User: A phenylalanine at the end of a strand, just before two arginines, is the most distinctive residue at this site on a thioesterase from Minwuia.

The target sequence is: MVRAEQCDHFGHMNVQFYDAALSDAFLHMLSLIGLGPAVVKQRRLGLAAVSMELKFRRELRPGDLYMVETGFLEVTERQVHTAHRMTRLTDGVLALNAHSLGFPFDLEARKRTIMPDDILAAARTFVAPKEAFGL

The starting minibinder is: DEEFEEELEEAEREFREELEEALKSGKITEKQYRDMEKELENLRPQMRENYRNRDSDEVTFTIDFPPGSGDTFFYIFKLYMKFIAFFVFRIRN

Folding the sequences together gives this model.
């Protein structure tokens, strides 16, 4: 399970706060499994999303400290099931959890592809039960 | 309820304006634009359901994404979040 923690310095809009936090956590996880920005450009390989379910539970406000935990519920050579848990650190309350379905995508051919073995093996180390994400 | 429906119409209008700007600026393709505009048909019932259940502790959305690259995904995610967040933060307050 990958963790990303950062102090909130976004003081402007609530929507940009959630968007930025989830995007940063997901990009961090991608780097850890071998799909960082440089590798994506070199191997022309990424992950494409199909759908996402989001559950908003408690509001986060400018200045709140938070943590995002990101990982997988399931990973195969053809599909990934990603999950996220956002927690407000001041009181430990669950602010948001989410999960999404996606697939490995050949950026040059612009179609579905098979997850390379090295990336698949790395991704499998971040698989956790749904309860780890509050799902 | 009339006030909710007026707010929903305004949010949809703003979302479509964002989509048009994204298309003109080249941030999304014409196919992505059409797919996202069609997704409003799936999001609208979810907005109404969340309104009917507004006493609940949680608000849930399920969103389908147009096929595309990873870079485009984050931009599309941002546009959907702007549409949803307007509603989510309005009805829970």

How do they meet?

Model: All structures and binding outcomes here come from computation, with nothing measured. The binder's first strand pairs with the target strand running from Val50 to that phenylalanine, Phe56. The binder's third helix lies alongside, covering target Val15, Tyr18, Asp19, Leu22 and Phe26. Mutations are always in the binder, and each step is compared with the current lead, initially the starting design.

User: Is binding to the target enhanced by the E58P, F65Q variant?

Model: No, it is predicted to be greatly diminished. Binder Glu58 originally forms a salt bridge with target Arg57, while Phe65 lies across target Ala49 through Met52. The variant cannot be placed reliably, so its contacts are unknown, though losing both a charge pair and an aromatic ring could be costly.

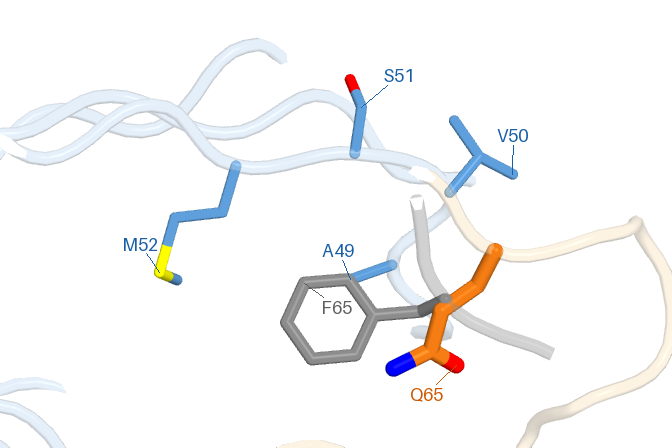
F65Q beside target Ala49, Val50, Ser51 and Met52, with the old side chain gray, the new one orange and target residues blue. Only one of the repeated predictions is pictured each time, with dashes for its possible hydrogen bonds; some don't hold up in repeat predictions, and the text doesn't count them.

User: What's the binding outcome of F77W with R92Q?

Model: A predicted reduction. Like the phenylalanine, binder Trp77 contacts target Leu22, Met52 and Leu54, and it adds hydrogen bonds to Asp19 and Ser23. But binder Phe65 loses target Met52, perhaps crowded by the larger ring. Gln92, replacing an arginine with no steady partner, only grazes the target.

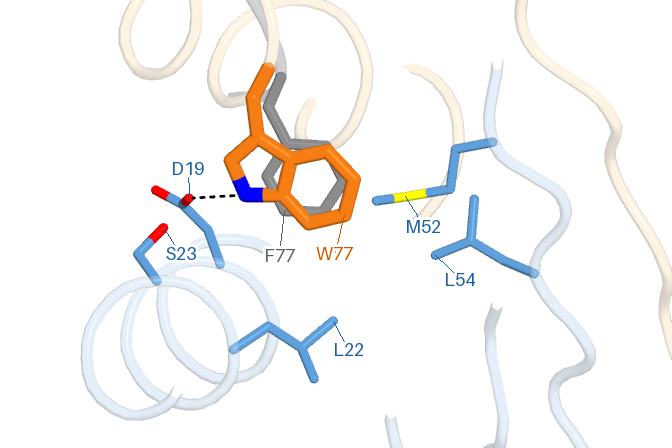
F77W among target Asp19, Leu22, Ser23, Met52 and Leu54.

User: What do E58G and R92L do to the strength of the complex?

Model: They strengthen it in the prediction, and this becomes the current lead. Leu92, late in the third helix, settles against target Phe56, Arg57 and Arg58, plausibly using the arginines' hydrocarbon stems. Gly58 gives up the salt bridge to target Arg57, but binder Asp57 gains one with target Lys55. Either mutation could be responsible.

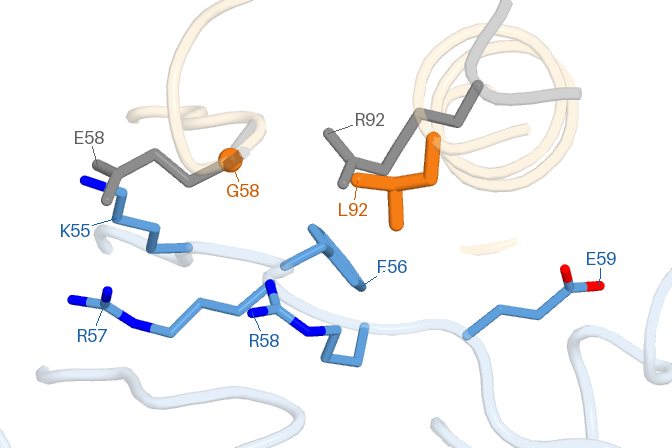
R92L and E58G near target Lys55 through Glu59.

User: Does the D64K, M81L variant bind more tightly?

Model: No, predicted binding is essentially unaltered, so neither is kept. Binder position 64 only brushes target Val50 and Ser51 with either charge. Leu81 trades methionine's contact with target Phe56 for Val15 and Asp19, apparently an even exchange.

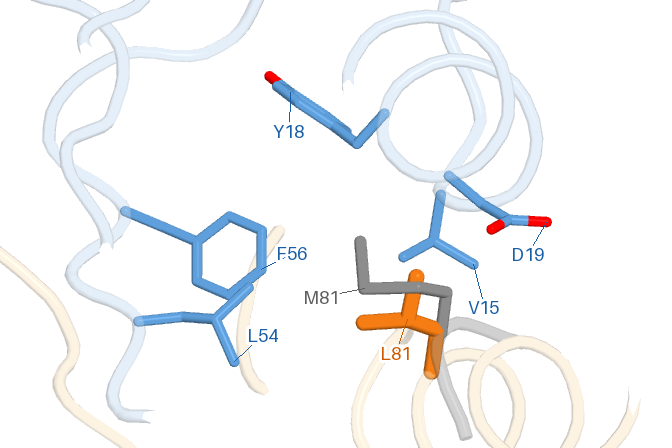
M81L with target Val15, Tyr18, Asp19, Leu54 and Phe56.

User: What comes of F61G with L92I?

Model: A large predicted reduction, with no trustworthy bound structure. In the current lead, binder Phe61 makes a backbone hydrogen bond to target Leu54, and Leu92 covers target Phe56 through Arg58. Glycine may loosen the strand, and beta-branched isoleucine may suit the helix less well.

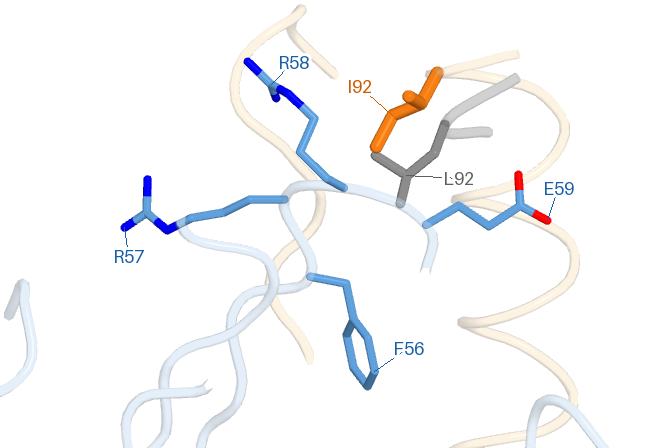
L92I beside target Phe56, Arg57, Arg58 and Glu59.

User: How do F73L and L92Y affect the complex's strength?

Model: Nothing notable is predicted, and the current lead stays. Leu73 only skims target Ala49, where phenylalanine sat firmly. Tyr92 leaves target Phe56 and Arg57, hydrogen-bonding to the Arg58 backbone and touching Glu59. Binder Val59 and Phe61 pick up target Phe56, which may offset the losses.

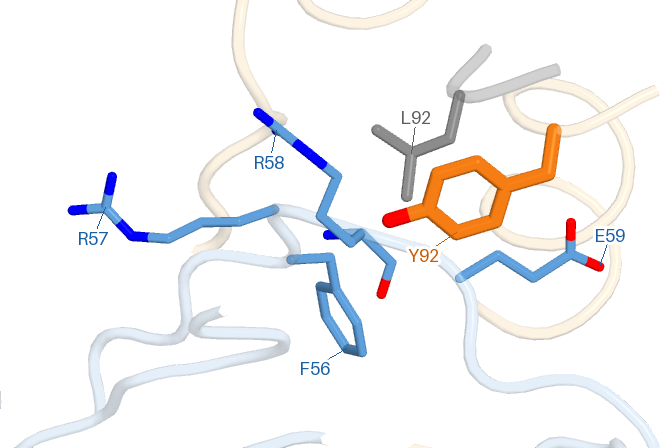
L92Y beside target Phe56 through Glu59.

User: Is binding enhanced by M81L with F86S?

Model: No, it is computed to be about the same, and both are dropped. Leu81 now keeps target Phe56 and adds Tyr18 and Asp19, while binder Phe77 loses that aspartate. Binder Phe86 has no steady target contact and serine hardly reaches Val15, so that ring seems dispensable.

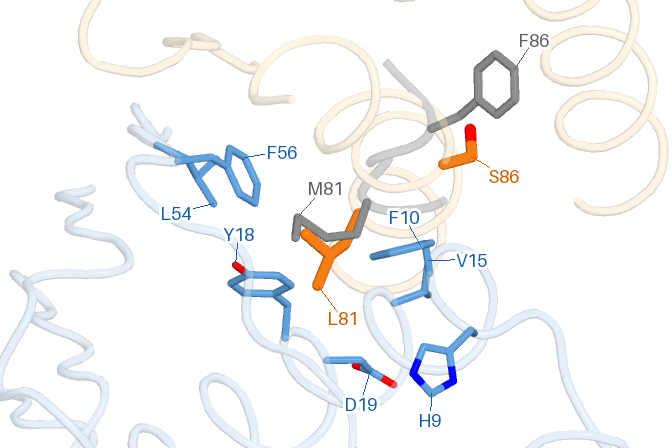
M81L and F86S near target Val15, Tyr18, Asp19 and Phe56.

User: What's the outcome of I63T with F74M?

Model: A steep drop in predicted binding. On the strand, Thr63 preserves the backbone bond to target Met52, but its side chain shifts from Leu54 to Met52. On the helix, Met74 retains target Ser23 and Phe26 but loses Leu27. Both changes probably thin the hydrophobic cover over target leucines.

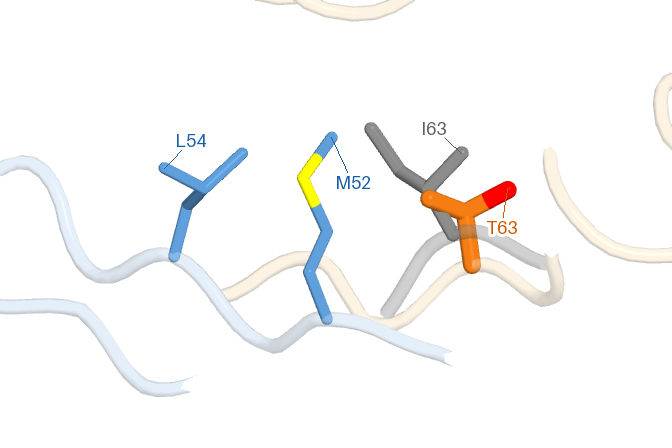
I63T against target Met52 and Leu54.

User: What do D64H and A85L do to the complex?

Model: They are predicted to strengthen it, and both enter the current lead. Binder Ala85 reaches only target Val15, whereas leucine spans Val15, Tyr18 and Phe56, plausibly filling a hydrophobic gap. His64 rests on target Ser51, which aspartate scarcely touched, so the credit may be shared.

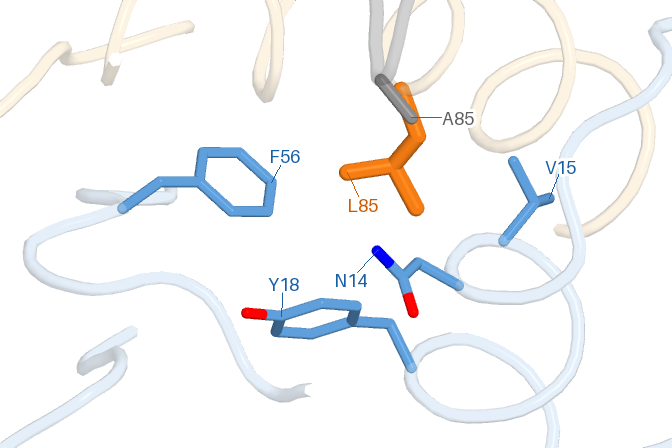
A85L among target Asn14, Val15, Tyr18 and Phe56.

User: Does E14R with D71E enhance binding?

Model: No, the prediction hardly moves, so the current lead stands. Binder position 14, in the first helix, has no steady target contact either way. In the loop, Glu71 exchanges aspartate's contact with target Leu107 for a salt bridge to Arg44, which may gain little when exposed to water.

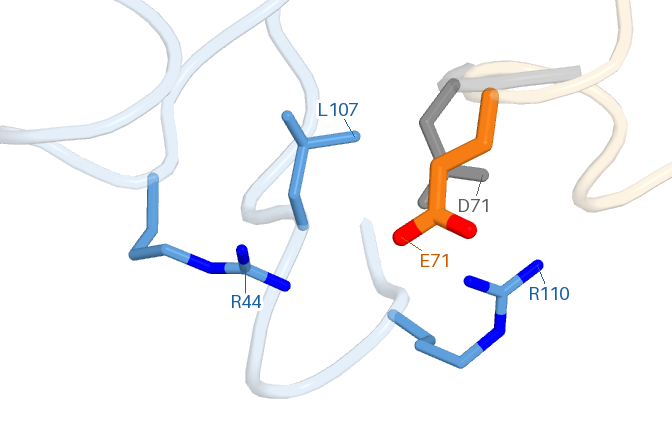
D71E with target Arg44, Leu107 and Arg110.

User: What results from F61M with F77N?

Model: A reduction in modelled binding. Met61 holds the backbone bond to target Leu54 but loses the ring's contact with Phe56. Small, polar Asn77 leaves target Leu22 and barely reaches Met52. Both hydrophobic patches probably end up less well covered.

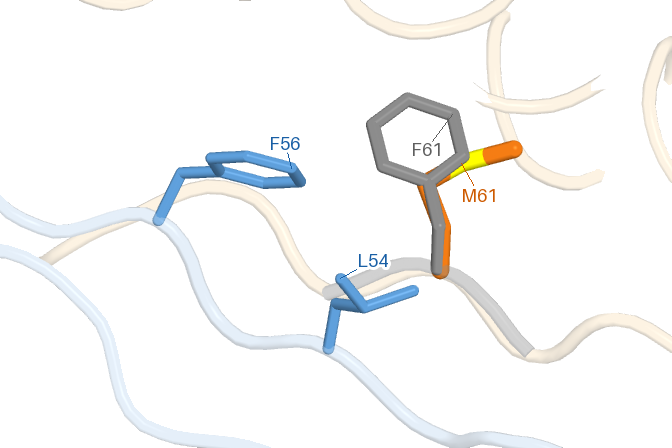
F61M beside target Leu54 and Phe56.

User: What do E14D and D57E do to binding strength?

Model: Nothing notable, by prediction, and neither is retained. Binder position 14 still has no steady partner. Glu57 loses aspartate's salt bridge to target Arg57 and only grazes Lys55, suggesting that this charge pair contributes little.

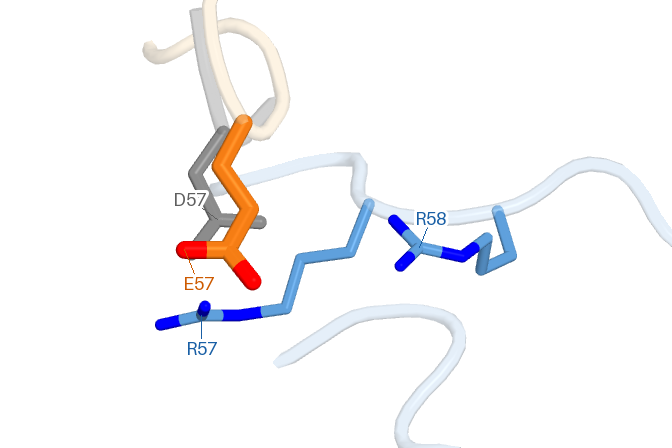
D57E near target Arg57 and Arg58.

User: Is binding enhanced by E18Y, T60F, F61T and F86I together?

Model: No, it is expected to fall sharply. Binder positions 18 and 86 make no steady contact before or after, and Phe60 meets target Glu53 just as threonine did. Thr61 keeps its backbone bond and touches target Leu54, but both it and binder Val59 lose Phe56. Uncovering that ring is a plausible cause, though not an isolated one.

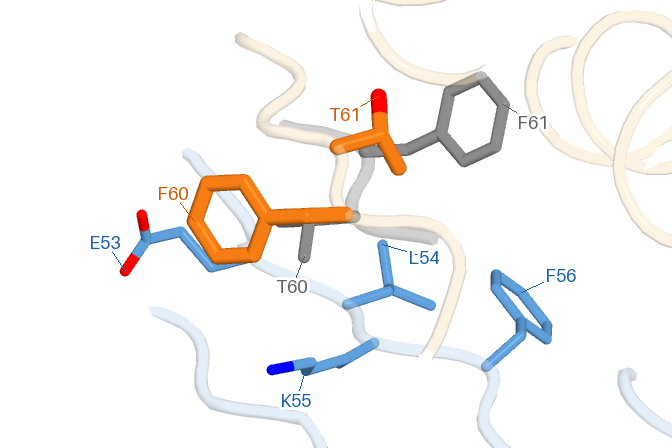
F61T and T60F along target Glu53, Leu54, Lys55 and Phe56.

User: What's the binding outcome of E14D, K78Y, F83S and L92V?

Model: A large predicted reduction. Val92 loses leucine's hold on target Phe56 through Arg58 and merely brushes Arg61. Tyr78 adds target Val15 to lysine's Asp19 contact, yet binder Phe74 loses target Ser23 and Phe26, suggesting a displaced helix. Binder positions 14 and 83 have no steady contacts, although Ser83 could affect the fold.

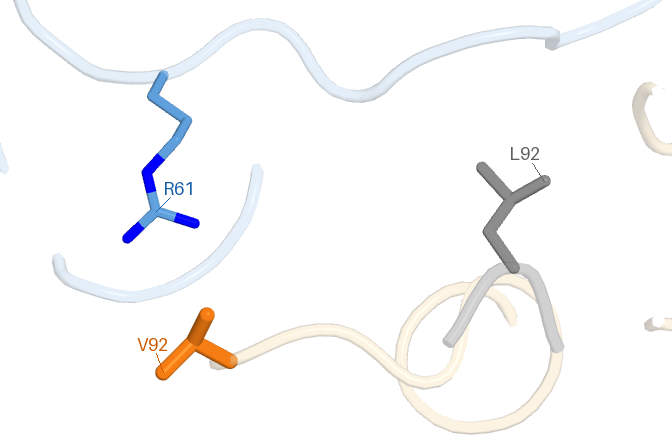
L92V near target Arg61, with the old binder laid onto the new pose.

User: What do F65T and L85M do to the complex?

Model: They weaken it greatly in the prediction. Met85 touches the same target residues as leucine: Val15, Tyr18 and Phe56. Thr65 keeps the backbone bond to target Val50 and adds a hydrogen bond to the Ala49 backbone, but the ring's packing over Ala49 through Ser51 disappears, which seems the likelier cost.

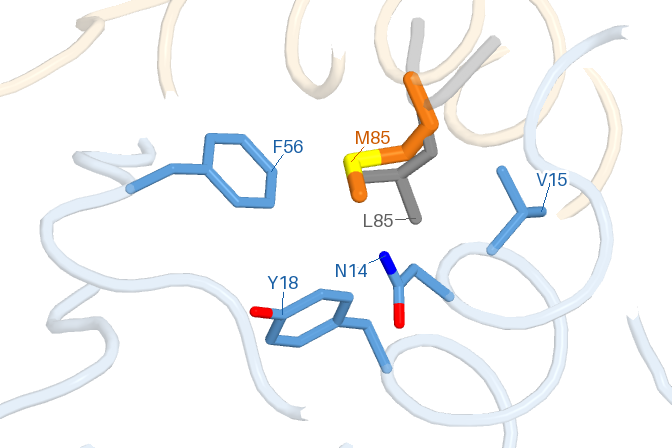
L85M among target Asn14, Val15, Tyr18 and Phe56.

User: Does the G58K, F73H variant bind better?

Model: No, predicted binding is much diminished. His73 retains target Ala49 but loses Phe26, and Lys58 makes no steady contact where glycine lightly touched target Lys55 through Arg57. A polar ring may suit the hydrophobic patch poorly, or the added positive charge may be repelled by those basic residues.

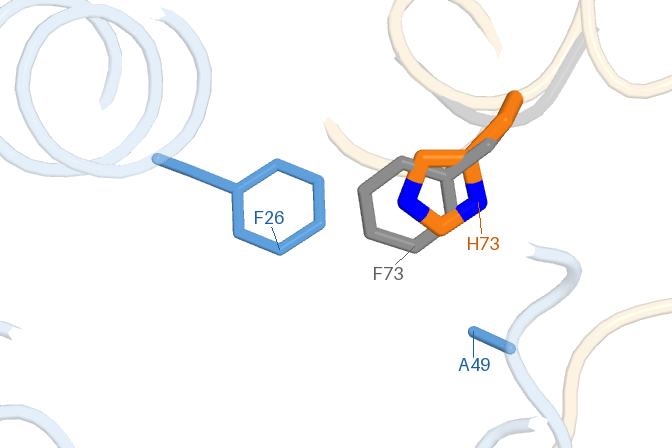
F73H beside target Phe26 and Ala49.

User: What comes of G70V, D71E, M81L and K82S?

Model: A predicted improvement, and all four join the current lead. Where loop residue Gly70 made only glancing contact, valine nestles against target Gly46, Ala48, Phe105 and Leu107. Glu71 leaves target Leu107 to pair with Arg110, and binder Ser69 gains a backbone bond to target Ala49. Leu81 moves from target Phe56 to Tyr18 and Asp19, while Ser82 keeps lysine's contact with Val15. D71E and M81L appeared earlier in neutral variants, so Val70 is an appealing but unproven explanation.

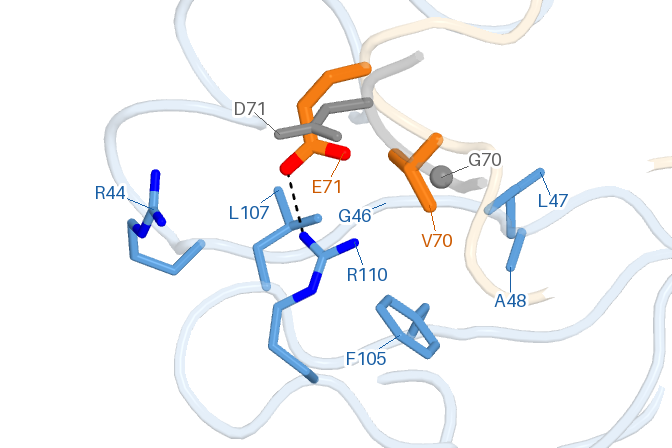
G70V and D71E near target Gly46, Ala48, Phe105, Leu107 and Arg110.

User: How do F65L and F77R affect the complex's strength?

Model: They weaken it markedly, as modelled. Leu65 keeps phenylalanine's contacts and adds target Met52. Arg77 gains a salt bridge with target Asp19 and a hydrogen bond to Ser23, but loses Leu54, as does binder Ile63. Burying a charge beside target Leu22 and Met52 may cost more than the new bonds repay.

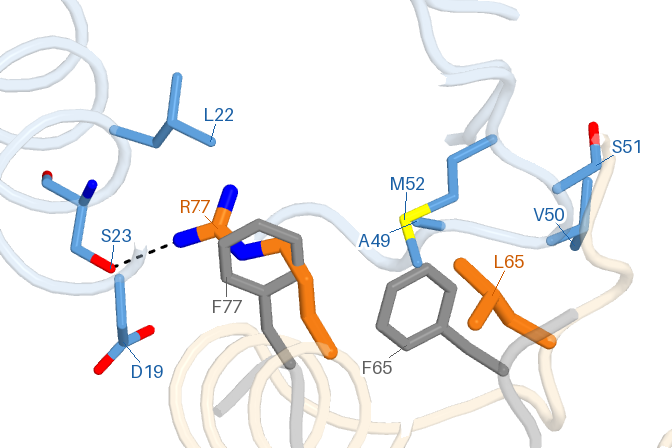
F65L and F77R with target Asp19, Leu22, Ser23 and Ala49 through Met52.

User: Which design is best overall, and what does this target want?

Model: The best carries E58G, D64H, G70V, D71E, M81L, K82S, A85L and R92L. It is predicted to bind far better than the start, with a confidently modelled interface.

Its sequence is: DEEFEEELEEAEREFREELEEALKSGKITEKQYRDMEKELENLRPQMRENYRNRDSDGVTFTIHFPPGSVETFFYIFKLYLSFILFFVFRILN

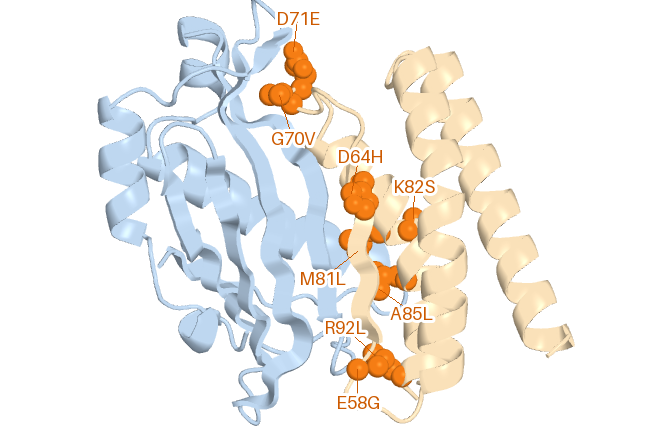
The final complex, with the target pale blue, the binder pale orange and side chains that differ from the start as orange spheres.

Model: Mutations always came in groups, so individual preferences are inferences. The predictions favor a binder strand paired with target Val50, Met52, Leu54 and Phe56, carrying large hydrophobic side chains: Phe61, Ile63 and Phe65. Beside it, they favor binder Phe74 and Phe77 over the target's Leu22, Phe26, Leu27 and Met52, with a nonpolar residue at binder position 73.

Further gains accompany filling hydrophobic space: binder Leu85 between target Val15, Tyr18 and Phe56, Val70 against target Phe105 and Leu107, and Leu92 along target Arg57 and Arg58, where tyrosine also seems tolerated. Swapping charges at the edges generally changes little.

The predictions discourage smaller or more polar residues at binder positions 61, 63, 65, 73, 74 and 77 when they leave hydrophobic target surface uncovered, as well as beta-branched residues at 92 and extra bulk or charge at 77. Added hydrogen bonds and salt bridges do not appear to compensate for disturbed hydrophobic packing.